# Side-chain replacements in a nanobody against corrinoid adenosyltransferase

The target was a bacterial corrinoid adenosyltransferase, an enzyme that attaches an adenosyl group to the cobalt of vitamin B12 and its relatives.

Target sequence: MRLVKVYTKTGDKGTTGLADGSRVSKDDLRLESYGTIDELNSIIGICRQNINTIPAKEQKLLDSWLIAIQNDLFNLGSDLATPLSARWDNMITISEIDVKQLEKIIDYCQNQLPPLHEFVLPGGTLLNSYLHLARTVCRRAERLTVTLSKEKEINLNIIPFINRLSDLLFILSRWVQIIINKNEVTWNKNRGVRELNNISD

The site spanned several helices and a connecting loop, with charged, polar and hydrophobic side chains close together. The binder was a 117-residue nanobody.

Starting design: QVQLQESGGGLVQPGGSLRLSCAASGFTFRIQYERWYRQAPGEEREFVAFIINRIDLINYADSVKGRFTISRDNGKNTLYLQMNSLKPEDTAVYFCVAYDSSQRRSWGQGTQVTVSS

The two are predicted to dock like this:
Amino acid sequence: MRLVKVYTKTGDKGTTGLADGSRVSKDDLRLESYGTIDELNSIIGICRQNINTIPAKEQKLLDSWLIAIQNDLFNLGSDLATPLSARWDNMITISEIDVKQLEKIIDYCQNQLPPLHEFVLPGGTLLNSYLHLARTVCRRAERLTVTLSKEKEINLNIIPFINRLSDLLFILSRWVQIIINKNEVTWNKNRGVRELNNISD
Amino acid sequence: QVQLQESGGGLVQPGGSLRLSCAASGFTFRIQYERWYRQAPGEEREFVAFIINRIDLINYADSVKGRFTISRDNGKNTLYLQMNSLKPEDTAVYFCVAYDSSQRRSWGQGTQVTVSS
């Protein structure tokens, strides 16, 4: 069965700031949480469109990891949108095994990385930049989900999954640069805008 | 398949302390995480605390923050709740609940905590 309409009118009546304060806060957090997961999934899709800049072997590995993560994020979003009381027997949920798989990928990539002695800046390639963007959106999703967990009963395995995913996205941003022999861009406190001299009067 | 047994409840004066234990047995490898809940007569059960050891995340209900401490001994498969500075409004049956990978709940039978002068 397909949706009868591509839009609904339930959003038209909104639960935003015009409702009594207690209801708006709770509904907004659930909506914001899974909406941020959907945003993250879109950014990972962009990362996948930029994998052609790395060697074919690593391209296959990275794409396989990212598409698996996209499927997990879809399941995670559905999990967040579904109160525990409304669950069905065959619903796919995030569990500890998913977190362990992220950790295995992190370890595989991290064993190939040199020590990091400075903070890094996003950039150098589009793939690196979008992986960093994904990381920051993933961290926002984590904060929203932790806040939601204080008010609603959710699958608590979601939190360590999102937490580890942000670590993975950071490690991947480094890994994709190293495998093409590009240095990471590092922070320098003394190179802010005040030090610029490339504009003439 | 997972059995939970709470213990350590009892009668205590306001300001007193109790330590609750929740011992897990049976198919404990299926437990993904646990929580403490409490329920006063005629009330809905109320979240008290949870712990996620993997990321060192501990969370408490606002009503118990600063007074209660959750911990877990993974070797004994036992969850603990240290309750200090107890108040009459803490009077309830305290439950632990374990969740499997499908988020199915296994409840203990509960332990009564009564705080009265």

All structures and outcomes here are predictions, with no binding measurements behind them. Positions run sequentially along each chain and follow no antibody numbering scheme. Each variant made one replacement in the working design, the best binder up to that point, and was compared with it.

## R to S at position 54

The binder's R54, in CDR2, formed salt bridges with target E96 and E103 and lay against V99, close to the like charge of K100. The predicted verdict on serine was destabilizing for binding. The variant had no reliable placement on the target. Serine lacks both the reach and the charge to pair with those glutamates, which probably outweighed any relief from repulsion.

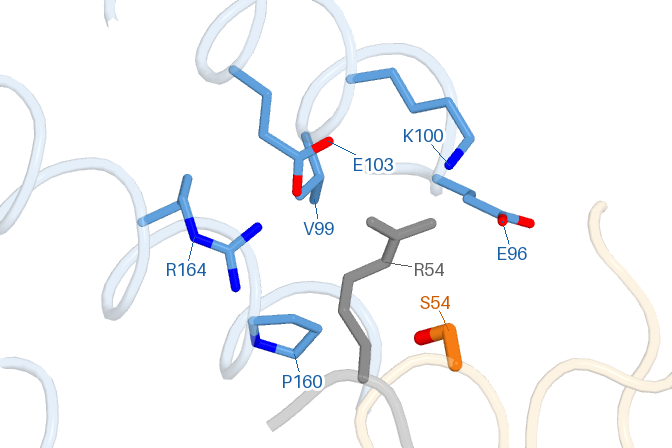
R to S at position 54 near target E96, V99, K100, E103, P160 and R164, with the old side chain gray, the new one orange and target residues blue. These views use one predicted model apiece and draw its polar contacts as dashes; the text follows the consensus of the predictions, so the two can differ.

## S to L at position 101

In CDR3, S101 made a backbone hydrogen bond to target T93. The leucine variant was predicted to perform worse than the working design, and its docking was uncertain. Leucine retains the same backbone groups, so the old contact does not directly explain the loss. Its bulk may have disturbed the loop.

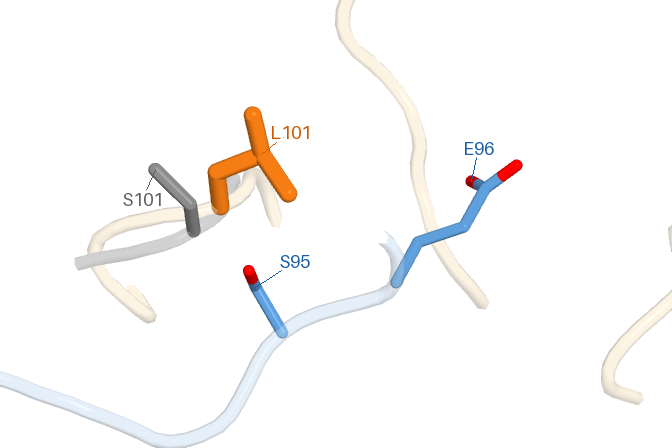
S to L at position 101, with target S95 and E96.

## N to E at position 59

N59, in CDR2, rested against target K150. The glutamate form was expected to grip the target more tightly, and it became the working design. E59 kept that contact, added a salt bridge to the lysine and reached target V146. The binder's R35 also gained a hydrogen bond to the backbone of target S149. Opposite charges and broader packing plausibly helped.

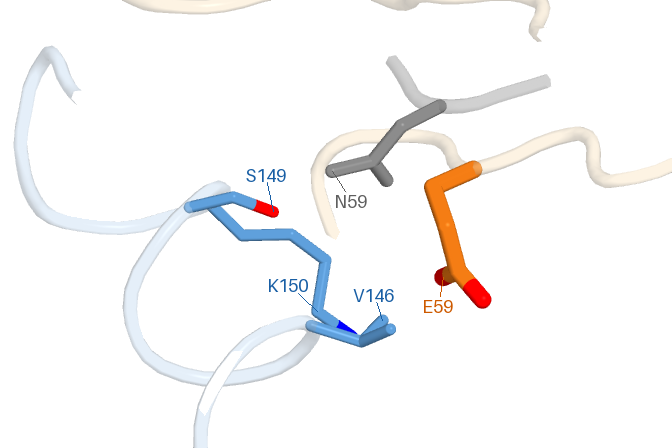
N to E at position 59, with target V146, S149 and K150.

## I to F at position 52

I52, in CDR2, sat against the hydrophobic target pair I159 and P160. Phenylalanine was computed to be strongly destabilizing for binding. No dependable arrangement of the complex emerged. The ring is hydrophobic too, but may have been too large or the wrong shape for this patch.

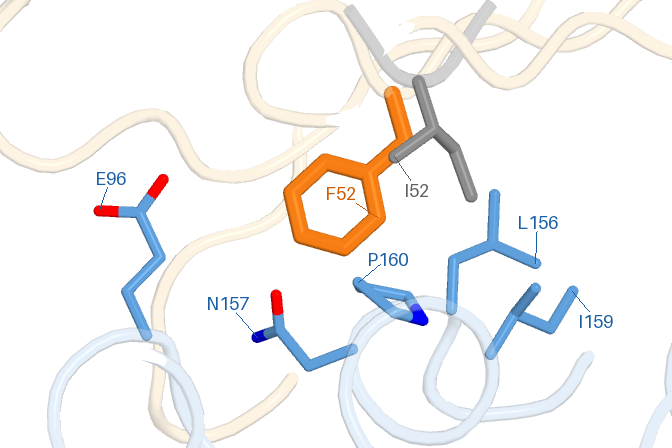
I to F at position 52, with the variant overlaid on the earlier design's pose and target E96, L156, N157, I159 and P160 drawn.

## R to I at position 54

In the working design, R54 paired with target E103, lay against K100 despite their like charges, and hydrogen-bonded through its backbone to R164. The isoleucine variant performed worse in the prediction. It kept the backbone bond and met target P160, but lost the salt bridge. As with serine, losing the long, positive side chain was the likely cost.

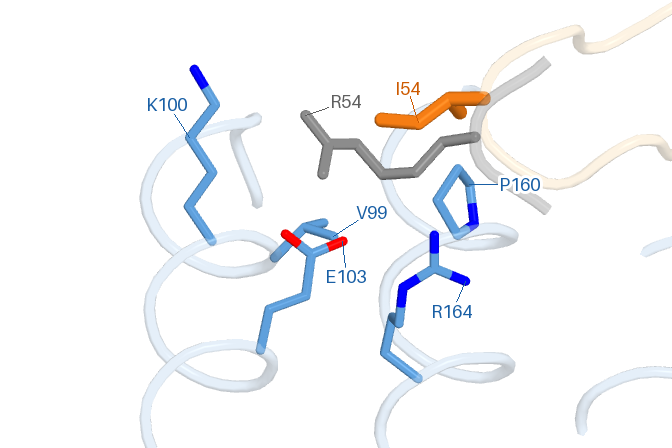
R to I at position 54, with target V99, K100, E103, P160 and R164.

## R to H at position 105

R105, in CDR3, formed a salt bridge with E153 in the target's loop. The histidine form was predicted to grip far less tightly, and it could not be placed with confidence. Histidine is shorter and mostly uncharged at neutral pH, so it probably could not maintain that pairing.

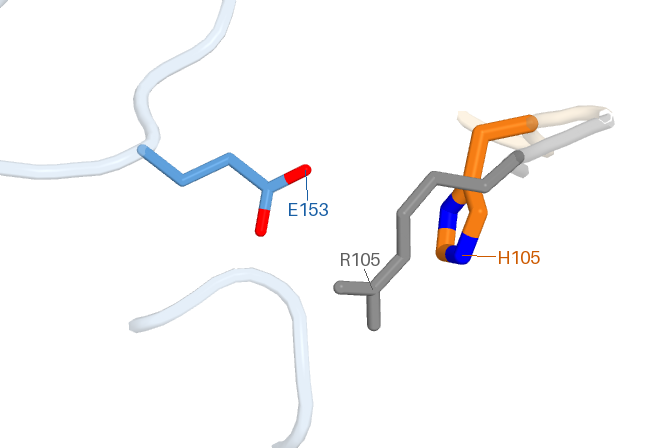
R to H at position 105, with the variant overlaid on the earlier design's pose and target E153 drawn.

## R to Y at position 104

R104, also in CDR3, had no persistent contact with the target. The computed verdict on tyrosine was neutral for binding, and the working design stayed unchanged. Y104 only grazed target D89, while the bond from binder R35 to the target S149 backbone disappeared. The position seemed peripheral to the interface.

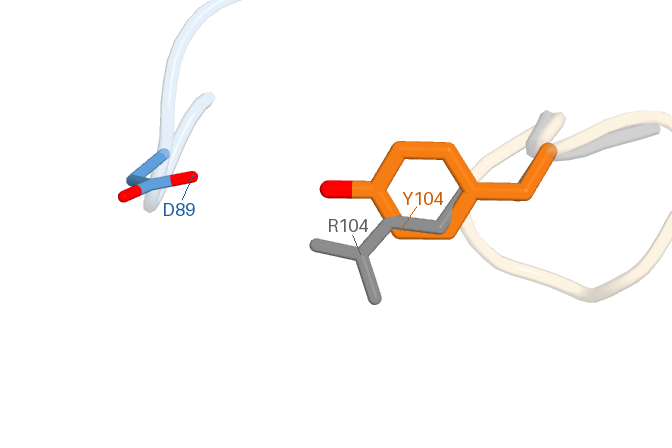
R to Y at position 104, with target D89.

## I to A at position 52

This replacement shortened the binder side chain lying against target I159 and P160. The alanine variant was predicted to perform far worse than the working design, with no well-defined docking. Alanine probably left the patch uncovered. Together with phenylalanine, it suggested a need for a hydrophobic residue of about isoleucine's size.

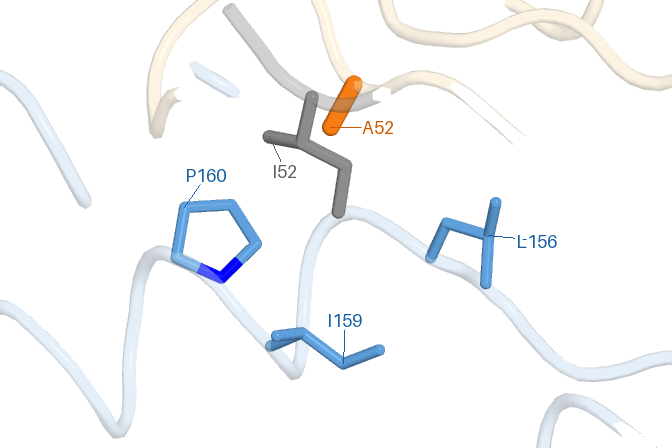
I to A at position 52, with the variant overlaid on the earlier design's pose and target L156, I159 and P160 drawn.

## Y to M at position 33

Y33, in CDR1, hydrogen-bonded to the backbone of target I154 and L156 and lay along N155, L156 and N157. The methionine form was expected to grip more tightly, and it joined E59 in the working design.

M33 itself made no lasting target contact. However, binder Q32 and Q103 both gained packing against target L156, and binder R54 no longer sat near the positive charge of target K100. Removing the ring may have let the neighboring residues settle into a better fit.

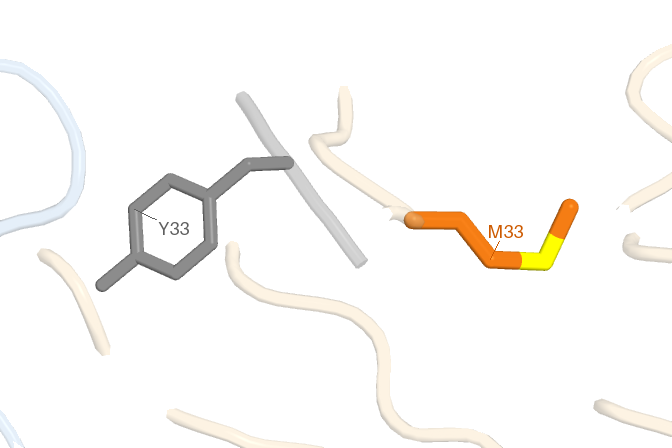
Y to M at position 33, with the old binder overlaid on the new pose and no target residue near enough to be drawn.

## Q to I at position 103

The binder's Q103, in CDR3, lay against target N155 and L156. Isoleucine was predicted to be strongly destabilizing for binding. It only brushed those same residues. A shorter, branched side chain without an amide probably suited this partly polar loop less well.

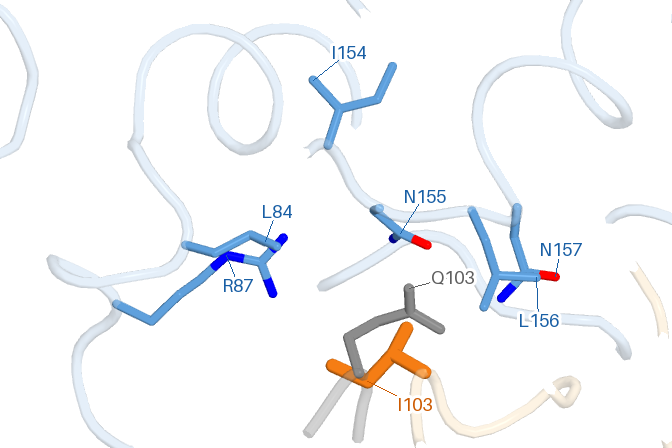
Q to I at position 103, with target L84, R87, I154, N155, L156 and N157.

## E to M at position 34

E34, in CDR1, did not consistently touch the target. The methionine variant performed far worse than the working design in the prediction. M34 made no regular contact either, so the contacts leave this result unexplained. An effect on the nanobody's own structure was possible.

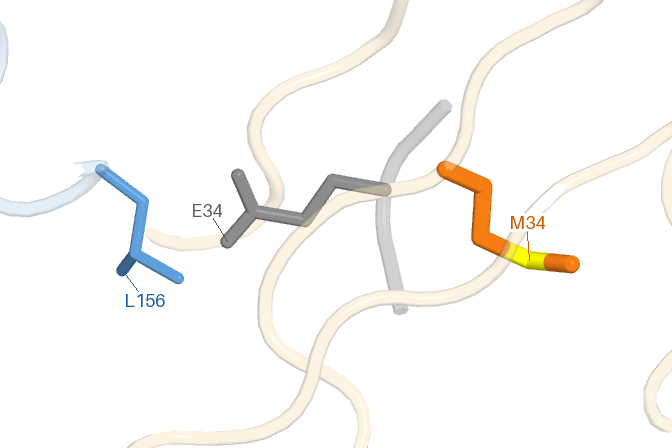
E to M at position 34, with target L156.

## I to L at position 55

I55, in CDR2, nestled against target I159, P160 and N163. The leucine form was computed to grip far less tightly, and its position on the target was unresolved. Leucine matches isoleucine in size but branches farther from the backbone, so shape appeared to matter.

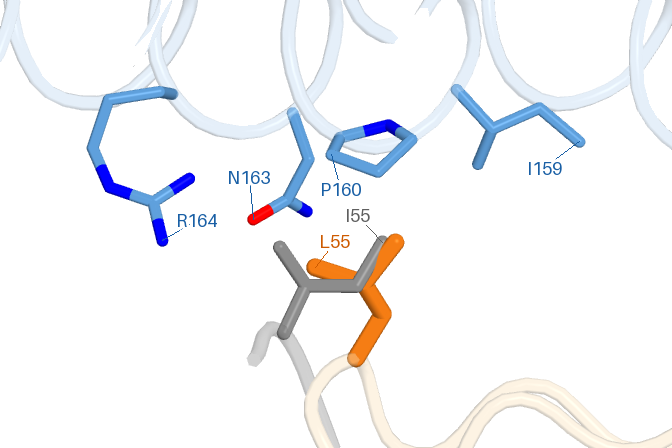
I to L at position 55, with target I159, P160, N163 and R164.

## I to Q at position 55

Here a polar side chain replaced the isoleucine facing target I159, P160 and N163. The predicted verdict was strongly destabilizing for binding, again without a trustworthy placement. An amide is a poor partner for a largely hydrophobic patch. Like leucine, glutamine also lacks isoleucine's branch near the backbone, which may account for both results.

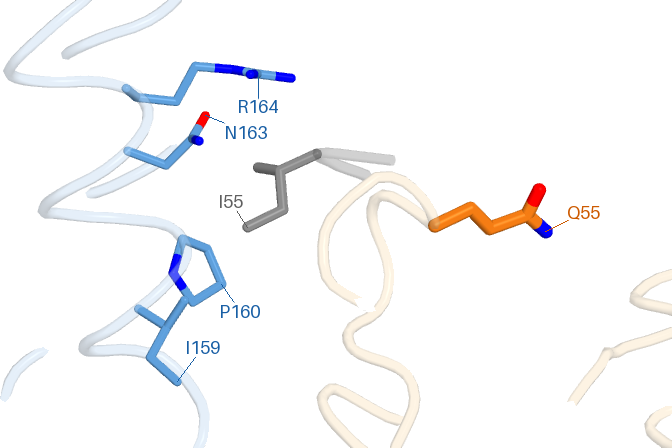
I to Q at position 55, with the variant overlaid on the earlier design's pose and target I159, P160, N163 and R164 drawn.

## F to M at position 50

In the working design, F50 of CDR2 only skimmed target V146, S149 and I159. The methionine variant was predicted to perform on par with that design and was not kept. M50 made similarly faint contacts, suggesting that the aromatic ring was dispensable.

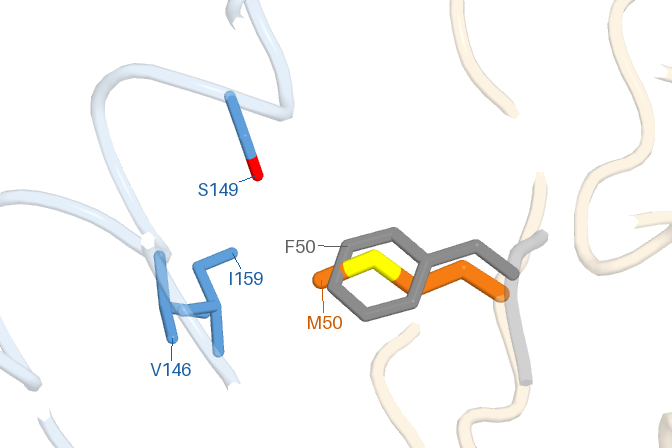
F to M at position 50, with target V146, S149 and I159.

## E to N at position 59

This reversion, made with M33 present, removed the glutamate that lay against target V146 and K150 and formed a salt bridge with the lysine. The asparagine form was expected to grip about as tightly, so E59 stayed. N59 touched and hydrogen-bonded to target K150, while binder F50 took up packing against V146. These contacts may have compensated, and glutamate's earlier advantage seemed to depend on the surrounding design.

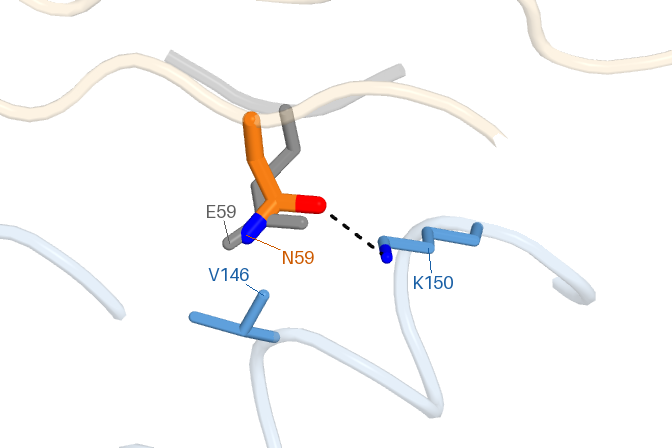
E to N at position 59, with target V146 and K150.

## R to K at position 30

R30, in CDR1, had no sustained target contact. Lysine was computed to be neutral for binding and was not carried forward. It too stayed clear of the target, as might be expected for a charge-preserving replacement away from the contact surface.

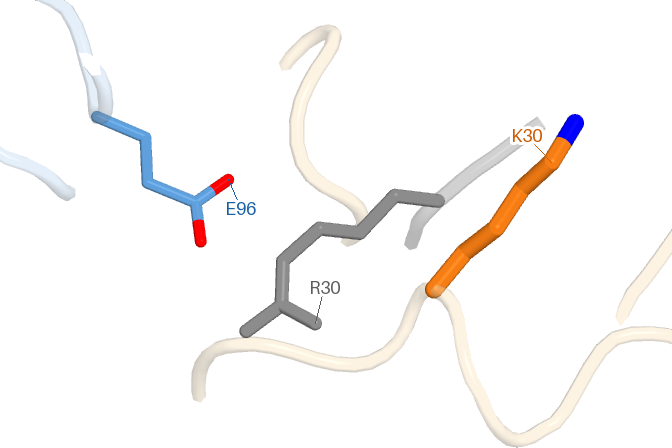
R to K at position 30, with target E96.

## Q to R at position 32

In the working design, Q32 of CDR1 rested against target L156. The arginine variant was predicted to perform better and became the working design. R32 kept that packing and added hydrogen bonds to the target's L156 backbone and to N157. Its long hydrocarbon stem and hydrogen-bonding tip probably suited a loop offering both a hydrophobic side chain and polar acceptors.

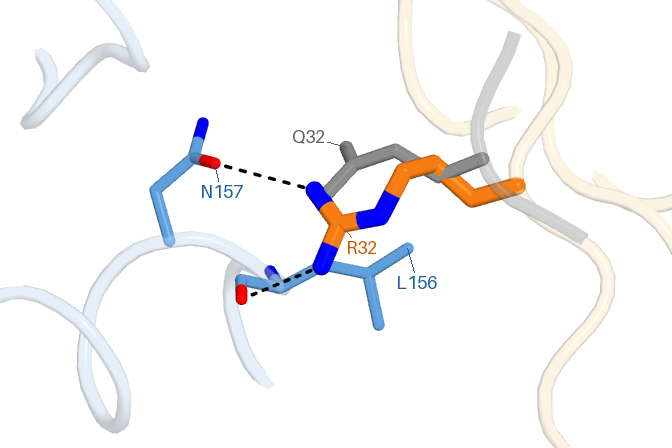
Q to R at position 32, with target L156 and N157.

## The resulting design

The best design combined N to E at position 59, Y to M at position 33 and Q to R at position 32. It was predicted to bind far better than the starting design, with moderate confidence in the modelled interface.

Final design: QVQLQESGGGLVQPGGSLRLSCAASGFTFRIRMERWYRQAPGEEREFVAFIINRIDLIEYADSVKGRFTISRDNGKNTLYLQMNSLKPEDTAVYFCVAYDSSQRRSWGQGTQVTVSS

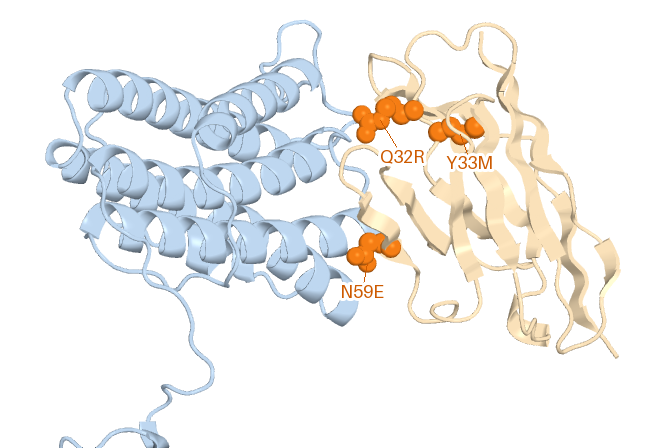
The whole final complex, with the target pale blue, the binder pale orange and side chains that differ from the start as orange spheres.

## What this target wants from a binder

The predictions favored isoleucine at binder positions 52 and 55, covering the target's hydrophobic patch around I159 and P160. Both a larger and a smaller side chain fared badly at 52, and even leucine did at 55.

They also favored long, positive side chains opposite the target's acids, with binder R54 reaching E96 and E103 and binder R105 pairing with E153. Target K150 called for a polar partner at position 59, where glutamate helped at first but asparagine did about as well once M33 was present.

Along the target loop at N155 to N157, the preference was for side chains that could both pack and hydrogen-bond, namely binder R32 and Q103. Methionine was favored over tyrosine at position 33, despite making less direct contact. Binder R35 and Y99 also hydrogen-bonded to target S149 and E153 respectively, but were never varied.

Positions 30, 50 and 104 tolerated the replacements tried. The predictions argued against reshaping the isoleucines, removing the paired arginines, or introducing leucine at 101, isoleucine at 103 or methionine at 34. The result at 34 also showed that a residue without target contacts was not necessarily free to change.